Shaping a nanobody against an Oscillospiraceae thioesterase

The target is a thioesterase superfamily protein from Oscillospiraceae, possibly a single domain of a larger protein. The site lies where a strand near its N-terminus runs beside a helical surface.

Target sequence: MHMGKSYQVSAKVDEGMLASALGSGDVGVLATPVMLSLMEQAACACVQDCLKEGETTVGAQIDLAHISAVPAGMEITATAEIIKIEGKKVLFKIFCEDREGIVGKGTHLRLIVNRDKFQQRAAAKVK

Starting nanobody: DVQLVESGGGLVQPGGSLRLSCAASESISNFRWMAWYRQGPGEQRELVAVILGFNATLYADSVKGRFTISRDNAKNMVYLLMSNLRPEDTAVYYCNRAGRGPWGQGTQVTVSS

In silico complex, binder last:
């Protein structure tokens, strides 16, 4: 794991990814939550091979601007780049592009945690 | 837990094509990561391709433009279409959930003239 490491994921926008389909608005364009999901997936992939046995990451903070609309049928690419590593904290620059340019950008903080312990603490809330 | 069985390997000449298949014992969801890895003789296992939520994909640089990962959730299948194969693609190929065990037997791909 090192500063400047980046991963990209690409997807074609389909009808199920639209704001109107998710209920995050009524317009037939790429939903903000879907774009964020792709950015998080890129961040997760970026650190996956750097984690120790039993470790995972969890999302802790998002700062996101959704800059332009993308209709169904267009391909988008979400990139996550490590810009700071501080103990168990990994800060990413995140952005998404289509063939015409930038669609969204921001930052994303992930925390390295023990998978089983984190899951157990979350599950304890039900008891 | 999901059991994964790889198949479709074989001996091919350089420039040839193969389609690998990965059969899952249980339903796979659109948000679960499925990946192909490969391991050459005396080498560490390396990531080849990932299919993620919303069918987003990620490829190792060495295979971009030549390999295509896909899935059929109705059949619980993940595929790797390999085109324009090279000798350096020779390896045992494994399907896995983002490198989390257990690993299957794999399927051997051998590219030689």
């Amino acid at each position: 794991m090192h500063m400047g490491k980046s991963y990209q994921v690409s997807a074609k926008v389909d009808e199920g990814m639209l704001a109107s389909a998710l209920g995050s608005g009524d317009v037939g364009v790429l939903a903000t939550p879907v774009m964020l999901s792709l950015m998080e997936q890129a961040a997760c992939a970026c650190v996956q091979d750097c984690l120790k046995e039993g470790e995972t990451t969890v999302g802790a903070q998002i700062d996101l601007a959704h800059i332009s609309a993308v209709p169904a049928g267009m391909e988008i690419t979400a990139t996550a780049e490590i810009i700071k590593i501080e103990g168990k904290k990994v800060l990413f620059k995140i952005f998404c592009e289509d063939r015409e340019g930038i669609v969204g950008k921001g930052t994303h903080l992930r925390l390295i945690v023990n998978r089983d312990k984190f899951q157990q603490r979350a599950a304890a809330k039900v008891k | 837990d999901v059991q994964l069985v790889e198949s479709g390997g074989g001996l091919v000449q350089p420039g040839g094509s193969l389609r690998l298949s990965c059969a899952a014992s249980e339903s796979i969801s659109n948000f679960r990561w499925m990946a192909w890895y490969r391991q050459g003789p005396g080498e560490q296992r390396e990531l080849v391709a990932v299919i993620l939520g919303f069918n987003a994909t990620l490829y190792a640089d060495s295979v971009k433009g030549r390999f295509t990962i896909s899935r059929d959730n109705a059949k619980n299948m993940v595929y790797l279409l390999m085109s324009n194969l090279r000798p350096e693609d020779t390896a045992v190929y494994y399907c896995n959930r983002a490198g989390r065990g257990p690993w299957g037997q794999g399927t051997q791909v051998t590219v030689s003239s």

The strand spans target residues Y7 to A11, and the helices contribute M17, V34, S37, L38, Q41, C44, A45 and Q48. Numbering is sequential along each chain, with no antibody scheme. Every structure here is modelled, and each effect on binding comes from a calculation rather than an experiment. Each step makes substitutions in the nanobody and is compared with the parent sequence, the best design up to that point.

Step 1. What do A56W and A98T do together? A56, in CDR2, rests against the target's V9, while A98, in CDR3, only grazes its Q48.

Prediction: The pair is computed to be strongly unfavorable, and no reliable binding pose emerges. Tryptophan may be too bulky beside the strand, but this step cannot separate the substitutions. The starting sequence remains the parent.

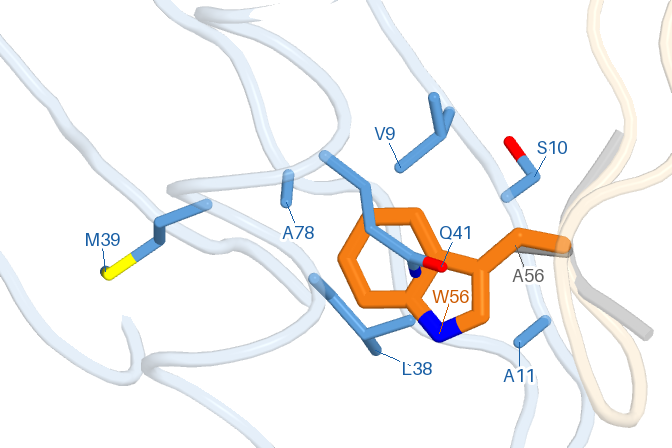
A56W overlaid on the parent's pose near target V9, L38 and Q41, with the old side chain gray, the new one orange and target residues blue. Throughout, dashed lines are the polar contacts of just the one model drawn; the text follows the consensus of the predictions, so the two can differ.

Step 2. How does the nanobody fare with F54S and R100A? F54, in CDR2, sits against target M17, V34, S37 and L38. R100, in CDR3, lies near the target's R115, another positive charge.

Prediction: This variant is predicted to bind far worse, with no convincing pose, and is dropped. Serine could hardly cover that mostly nonpolar patch as phenylalanine does, though R100A may also contribute.

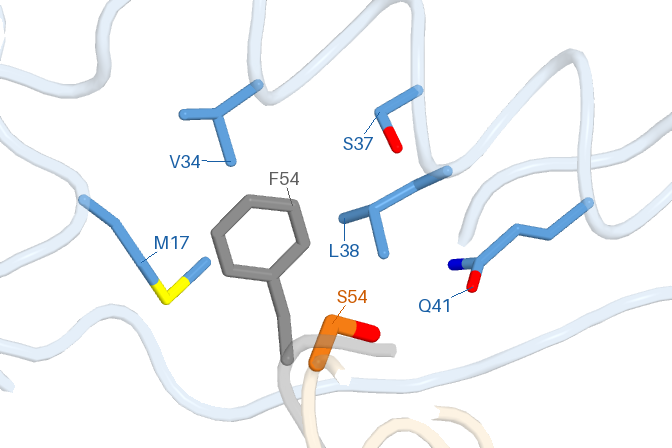
F54S overlaid on the parent's pose, with target M17, V34, S37, L38 and Q41.

Step 3. What happens with T57Q? This CDR2 threonine makes a backbone-to-backbone hydrogen bond with the target's S10.

Prediction: The substitution is computed to be neutral, so the parent stands. Glutamine keeps the same bond, which uses no side-chain atoms.

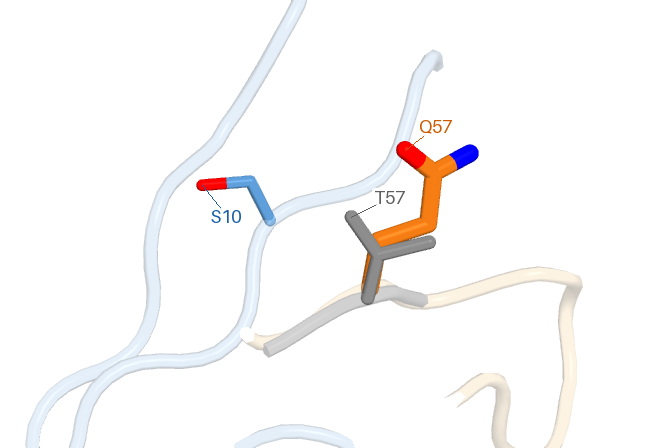
T57Q beside target S10.

Step 4. What does A98T do alone? The alanine is only just in contact with the target's Q48.

Prediction: Predicted binding is essentially unchanged, and A98 stays. T98 forms a backbone hydrogen bond to Q48, but the nanobody's W33, in CDR1, loses contact with target C44, perhaps cancelling the gain. This points to A56W as the likely problem in step 1.

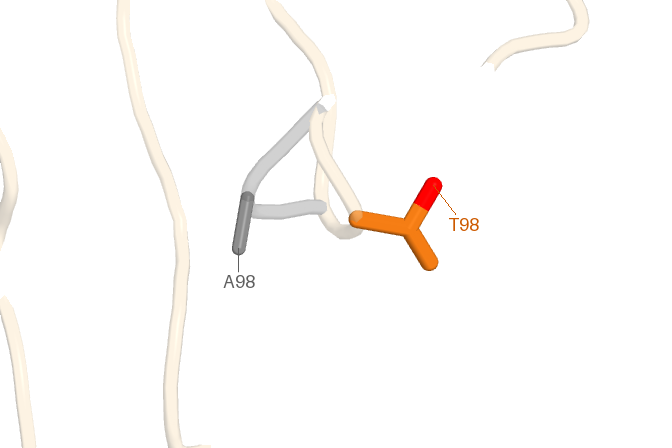
A98T, with no target residue close enough to be drawn.

Step 5. How does G53T compare? The glycine, in CDR2, hydrogen-bonds through its backbone to the target's Q41.

Prediction: The variant is predicted to bind better and becomes the parent sequence. Threonine keeps the backbone bond and adds one from its side-chain hydroxyl. The amide of Q41 can both donate and accept hydrogen bonds, so this fuller pairing probably explains the gain.

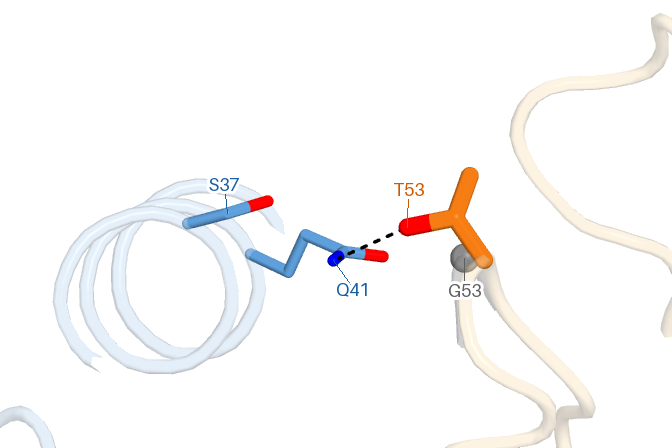
G53T with target S37 and Q41.

Step 6. What does T57Q do with T53 in place? T57 still pairs with the backbone of target S10.

Prediction: Again the computed effect is neutral, and T57 is retained. The backbone bond persists, and the longer side chain finds no new partner.

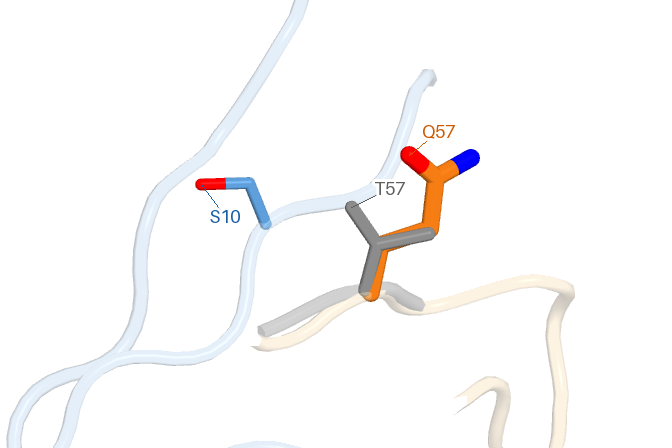
T57Q next to target S10.

Step 7. What comes of combining L52W and A56V? L52, in CDR2, lies against target V9 and Q41, and A56 also touches V9.

Prediction: The combination is computed to be highly unfavorable and is set aside. No dependable pose is found. Enlarging both residues around V9 may overfill the space, although either substitution could be responsible.

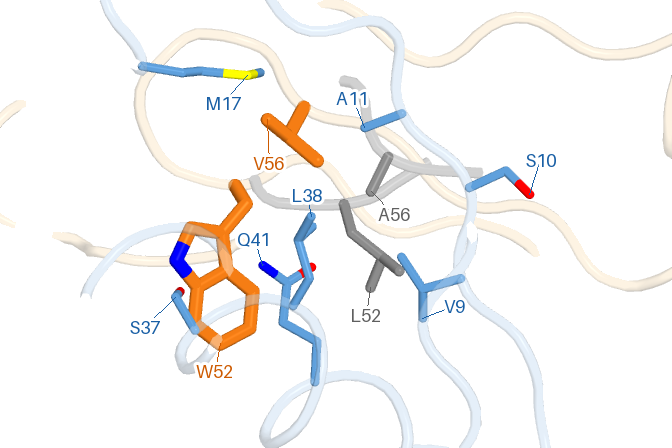
L52W and A56V among target residues including V9, L38 and Q41.

Step 8. What is the effect of L58M? This CDR2 leucine contacts Y7 and V9 on the target's strand.

Prediction: The methionine variant is predicted to bind worse, so L58 stays. M58 keeps Y7 but trades V9 for the helix residue A45. A flexible, unbranched chain may fit the strand less snugly than leucine.

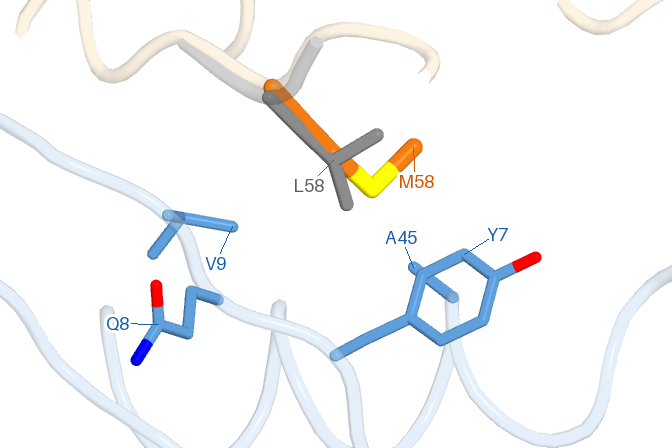
L58M with target Y7, Q8, V9 and A45.

Step 9. What about T53P with A56L? T53 hydrogen-bonds to target Q41 through backbone and side chain, and A56 leans on V9.

Prediction: Binding is predicted to be much worse, with no well-defined pose, and the parent is unchanged. Proline has neither a hydroxyl nor a backbone NH, and leucine adds bulk at 56. Either could disrupt the loop's fit.

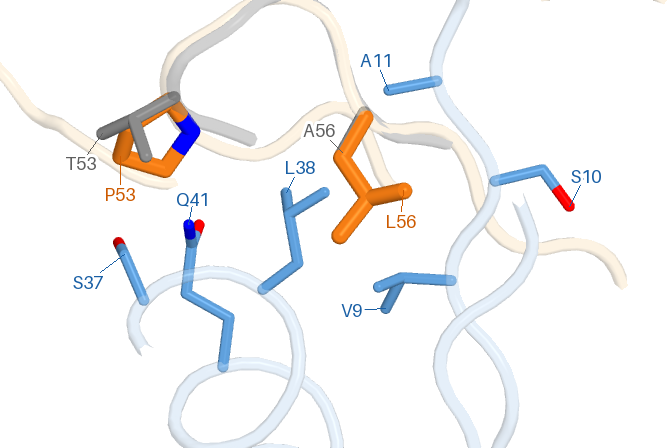
T53P and A56L overlaid on the parent's pose, near target V9, S37, L38 and Q41.

Step 10. How does L58N perform? The leucine being replaced rests on target Y7 and V9.

Prediction: It is computed to make little difference and is not carried forward. Asparagine keeps Y7, loses V9 and hydrogen-bonds to the backbone of target Q8. That bond may make up for the lost packing, a compensation methionine lacks.

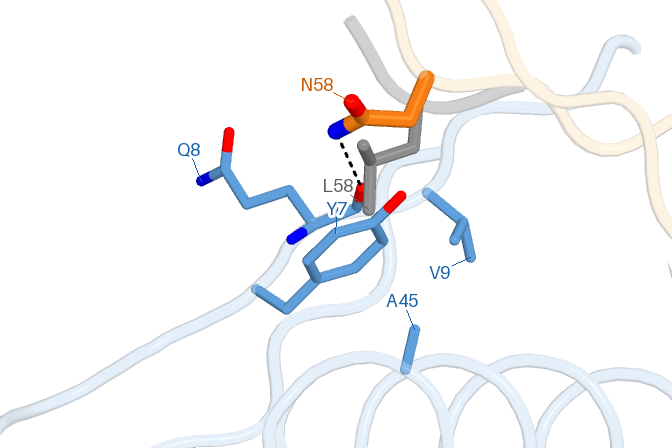
L58N with target Y7, Q8, V9 and A45.

Step 11. What does A56K do? The alanine's methyl group meets the target's V9.

Prediction: This substitution alone is computed to be very unfavorable, leaving no trustworthy pose, so A56 remains. A long, charged chain probably suits this nonpolar spot poorly. The uncharged replacements also come with large predicted losses, suggesting limited room, although each has a companion substitution.

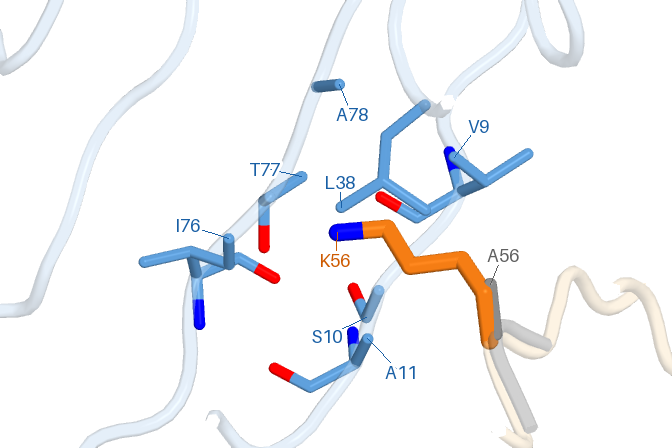
A56K overlaid on the parent's pose, near target V9, A11, L38 and A78.

Step 12. What happens when T53L joins L58F? T53 hydrogen-bonds with target Q41, while L58 covers Y7 and V9.

Prediction: The double variant is predicted to bind far worse and is discarded, with no credible pose. Leucine removes the hydroxyl at 53 and phenylalanine may crowd the strand, but their effects cannot be told apart.

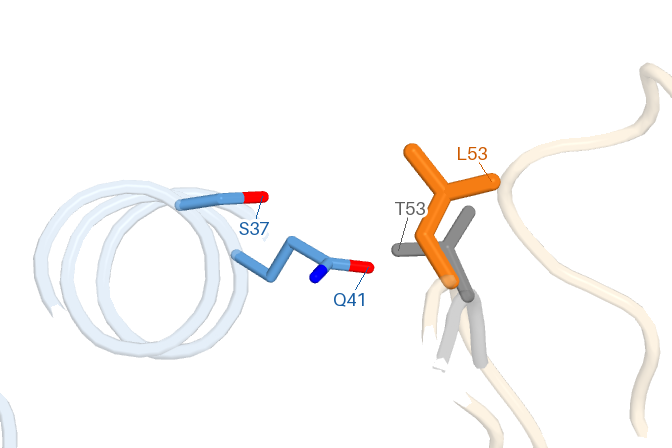
T53L with target S37 and Q41.

Step 13. How does N55Y play out? This CDR2 asparagine only brushes the target's S10.

Prediction: The change is computed to be strongly unfavorable, and N55 is kept. The complex has no reliable pose, which such a faint original contact does not explain. Asparagine readily adopts the unusual backbone angles of tight turns, so it may support the loop's shape.

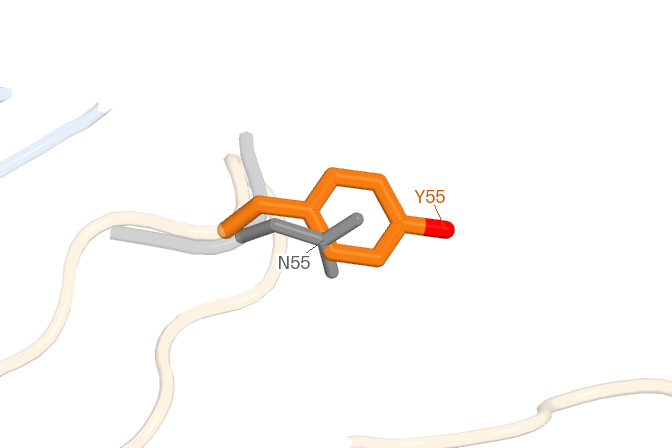
N55Y overlaid on the parent's pose, with no target residue near enough to be drawn.

Step 14. What does T53S change? Both the backbone and the hydroxyl of T53 engage target Q41.

Prediction: Serine is predicted to bind worse, so threonine stays. The backbone bond survives, but the side-chain bond disappears even though serine also has a hydroxyl. Threonine's extra methyl group may hold its hydroxyl in the orientation Q41 needs.

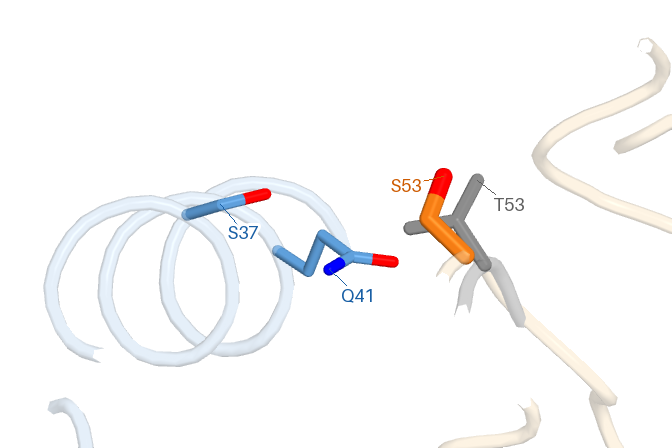
T53S with target S37 and Q41.

Step 15. How do L52F and T57A fare together? L52 touches target V9 and Q41, and T57 makes the backbone bond to S10.

Prediction: The pair is computed to be about neutral and is not adopted. F52 keeps leucine's contacts and reaches target A45, while A57 preserves the backbone bond. Both changes may be minor, or they may offset each other.

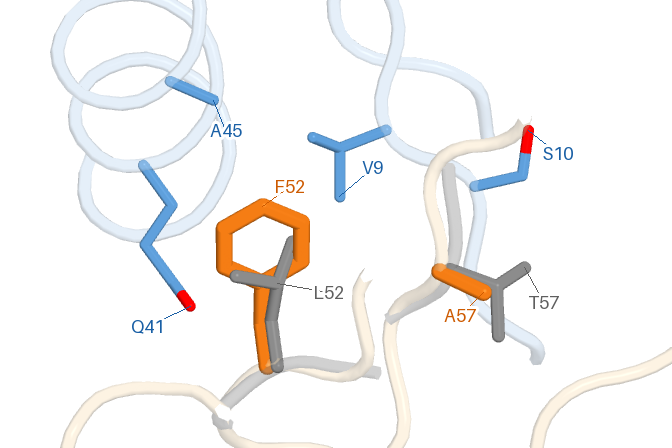
L52F and T57A with target V9, S10, Q41 and A45.

Step 16. What about L52F with R100D? L52 sits against target V9 and Q41, and R100 is near the similarly charged R115.

Prediction: This combination is computed to be favorable, and both substitutions enter the parent sequence. F52 again extends to A45. D100 makes no lasting target contact, and the nanobody's T53 loses its backbone bond to Q41. Broader packing, relief of charge repulsion or both could account for the gain, since neither substitution is tested alone.

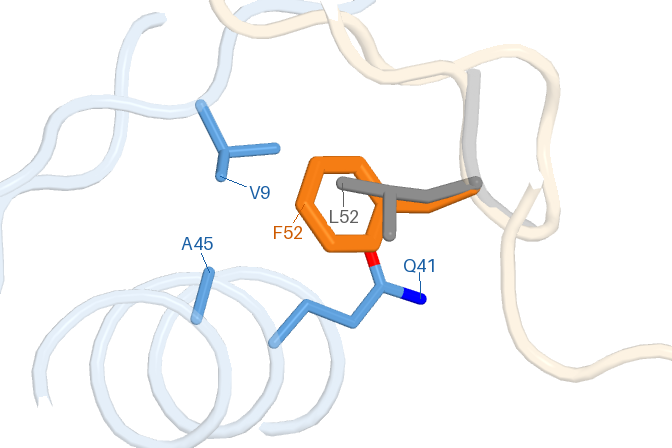
L52F with target V9, Q41 and A45.

Step 17. What is the effect of A98P? The alanine still has only glancing contact with target Q48.

Prediction: The proline variant is predicted to bind better and takes over as parent. P98 packs against Q48, and the nanobody's T53 regains its backbone bond to Q41. The ring may supply nonpolar surface while stiffening CDR3, which neither alanine nor threonine would do as well.

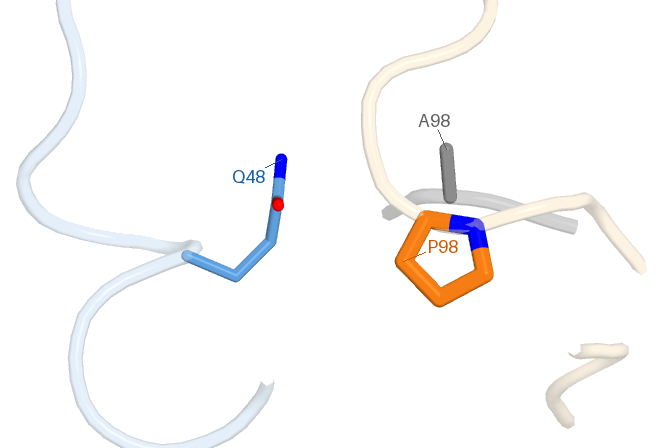
A98P beside target Q48.

Step 18. How does F52M compare? The phenylalanine spans target V9, Q41 and A45.

Prediction: The swap is computed to be unfavorable, and F52 stays. Methionine keeps V9 and Q41 but loses A45, while the nanobody's A56 recovers a contact with V9. A rigid, flat ring probably fills the space between strand and helix better.

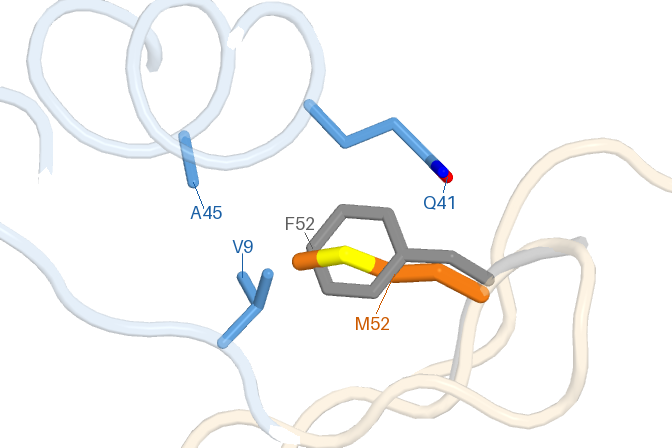
F52M with target V9, Q41 and A45.

The best design overall comes from step 17 and carries L52F, G53T, A98P and R100D. It is predicted to bind far better than the starting nanobody, with a confidently modelled interface.

Final nanobody: DVQLVESGGGLVQPGGSLRLSCAASESISNFRWMAWYRQGPGEQRELVAVIFTFNATLYADSVKGRFTISRDNAKNMVYLLMSNLRPEDTAVYYCNRPGDGPWGQGTQVTVSS

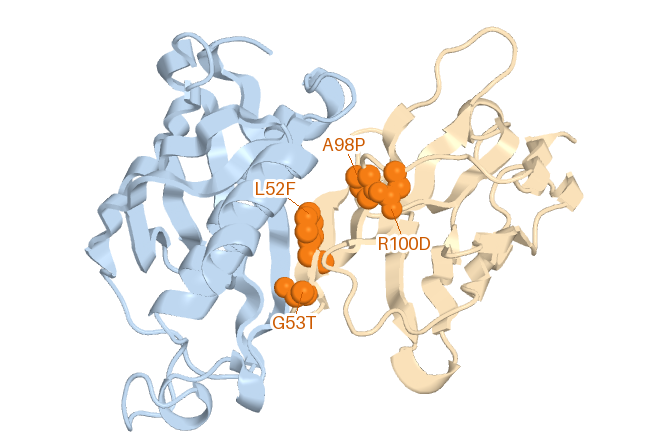
The final complex, with the target pale blue, the nanobody pale orange and the side chains that differ from the start as orange spheres.

For this target, the predictions favor an interface carried mainly by CDR2. They favor phenylalanine at nanobody position 52, bridging target V9, Q41 and A45, and threonine at 53, hydrogen-bonding to Q41. F54 covers the target's nonpolar M17, V34 and L38, though it is never changed alone. Along the strand, position 57 pairs with S10 through its backbone and appears tolerant of different side chains, while 58 suits leucine, or asparagine about equally. Outside CDR2, W33 lies on target C44, A45 and Q48, and proline is preferred at 98, against Q48.

The predictions argue against enlarging the nanobody's A56, putting tyrosine at 55, using methionine at 52 or 58, or giving up threonine at 53. Avoiding a positive charge at 100, near the target's R115, is chemically sensible, but its separate benefit remains uncertain.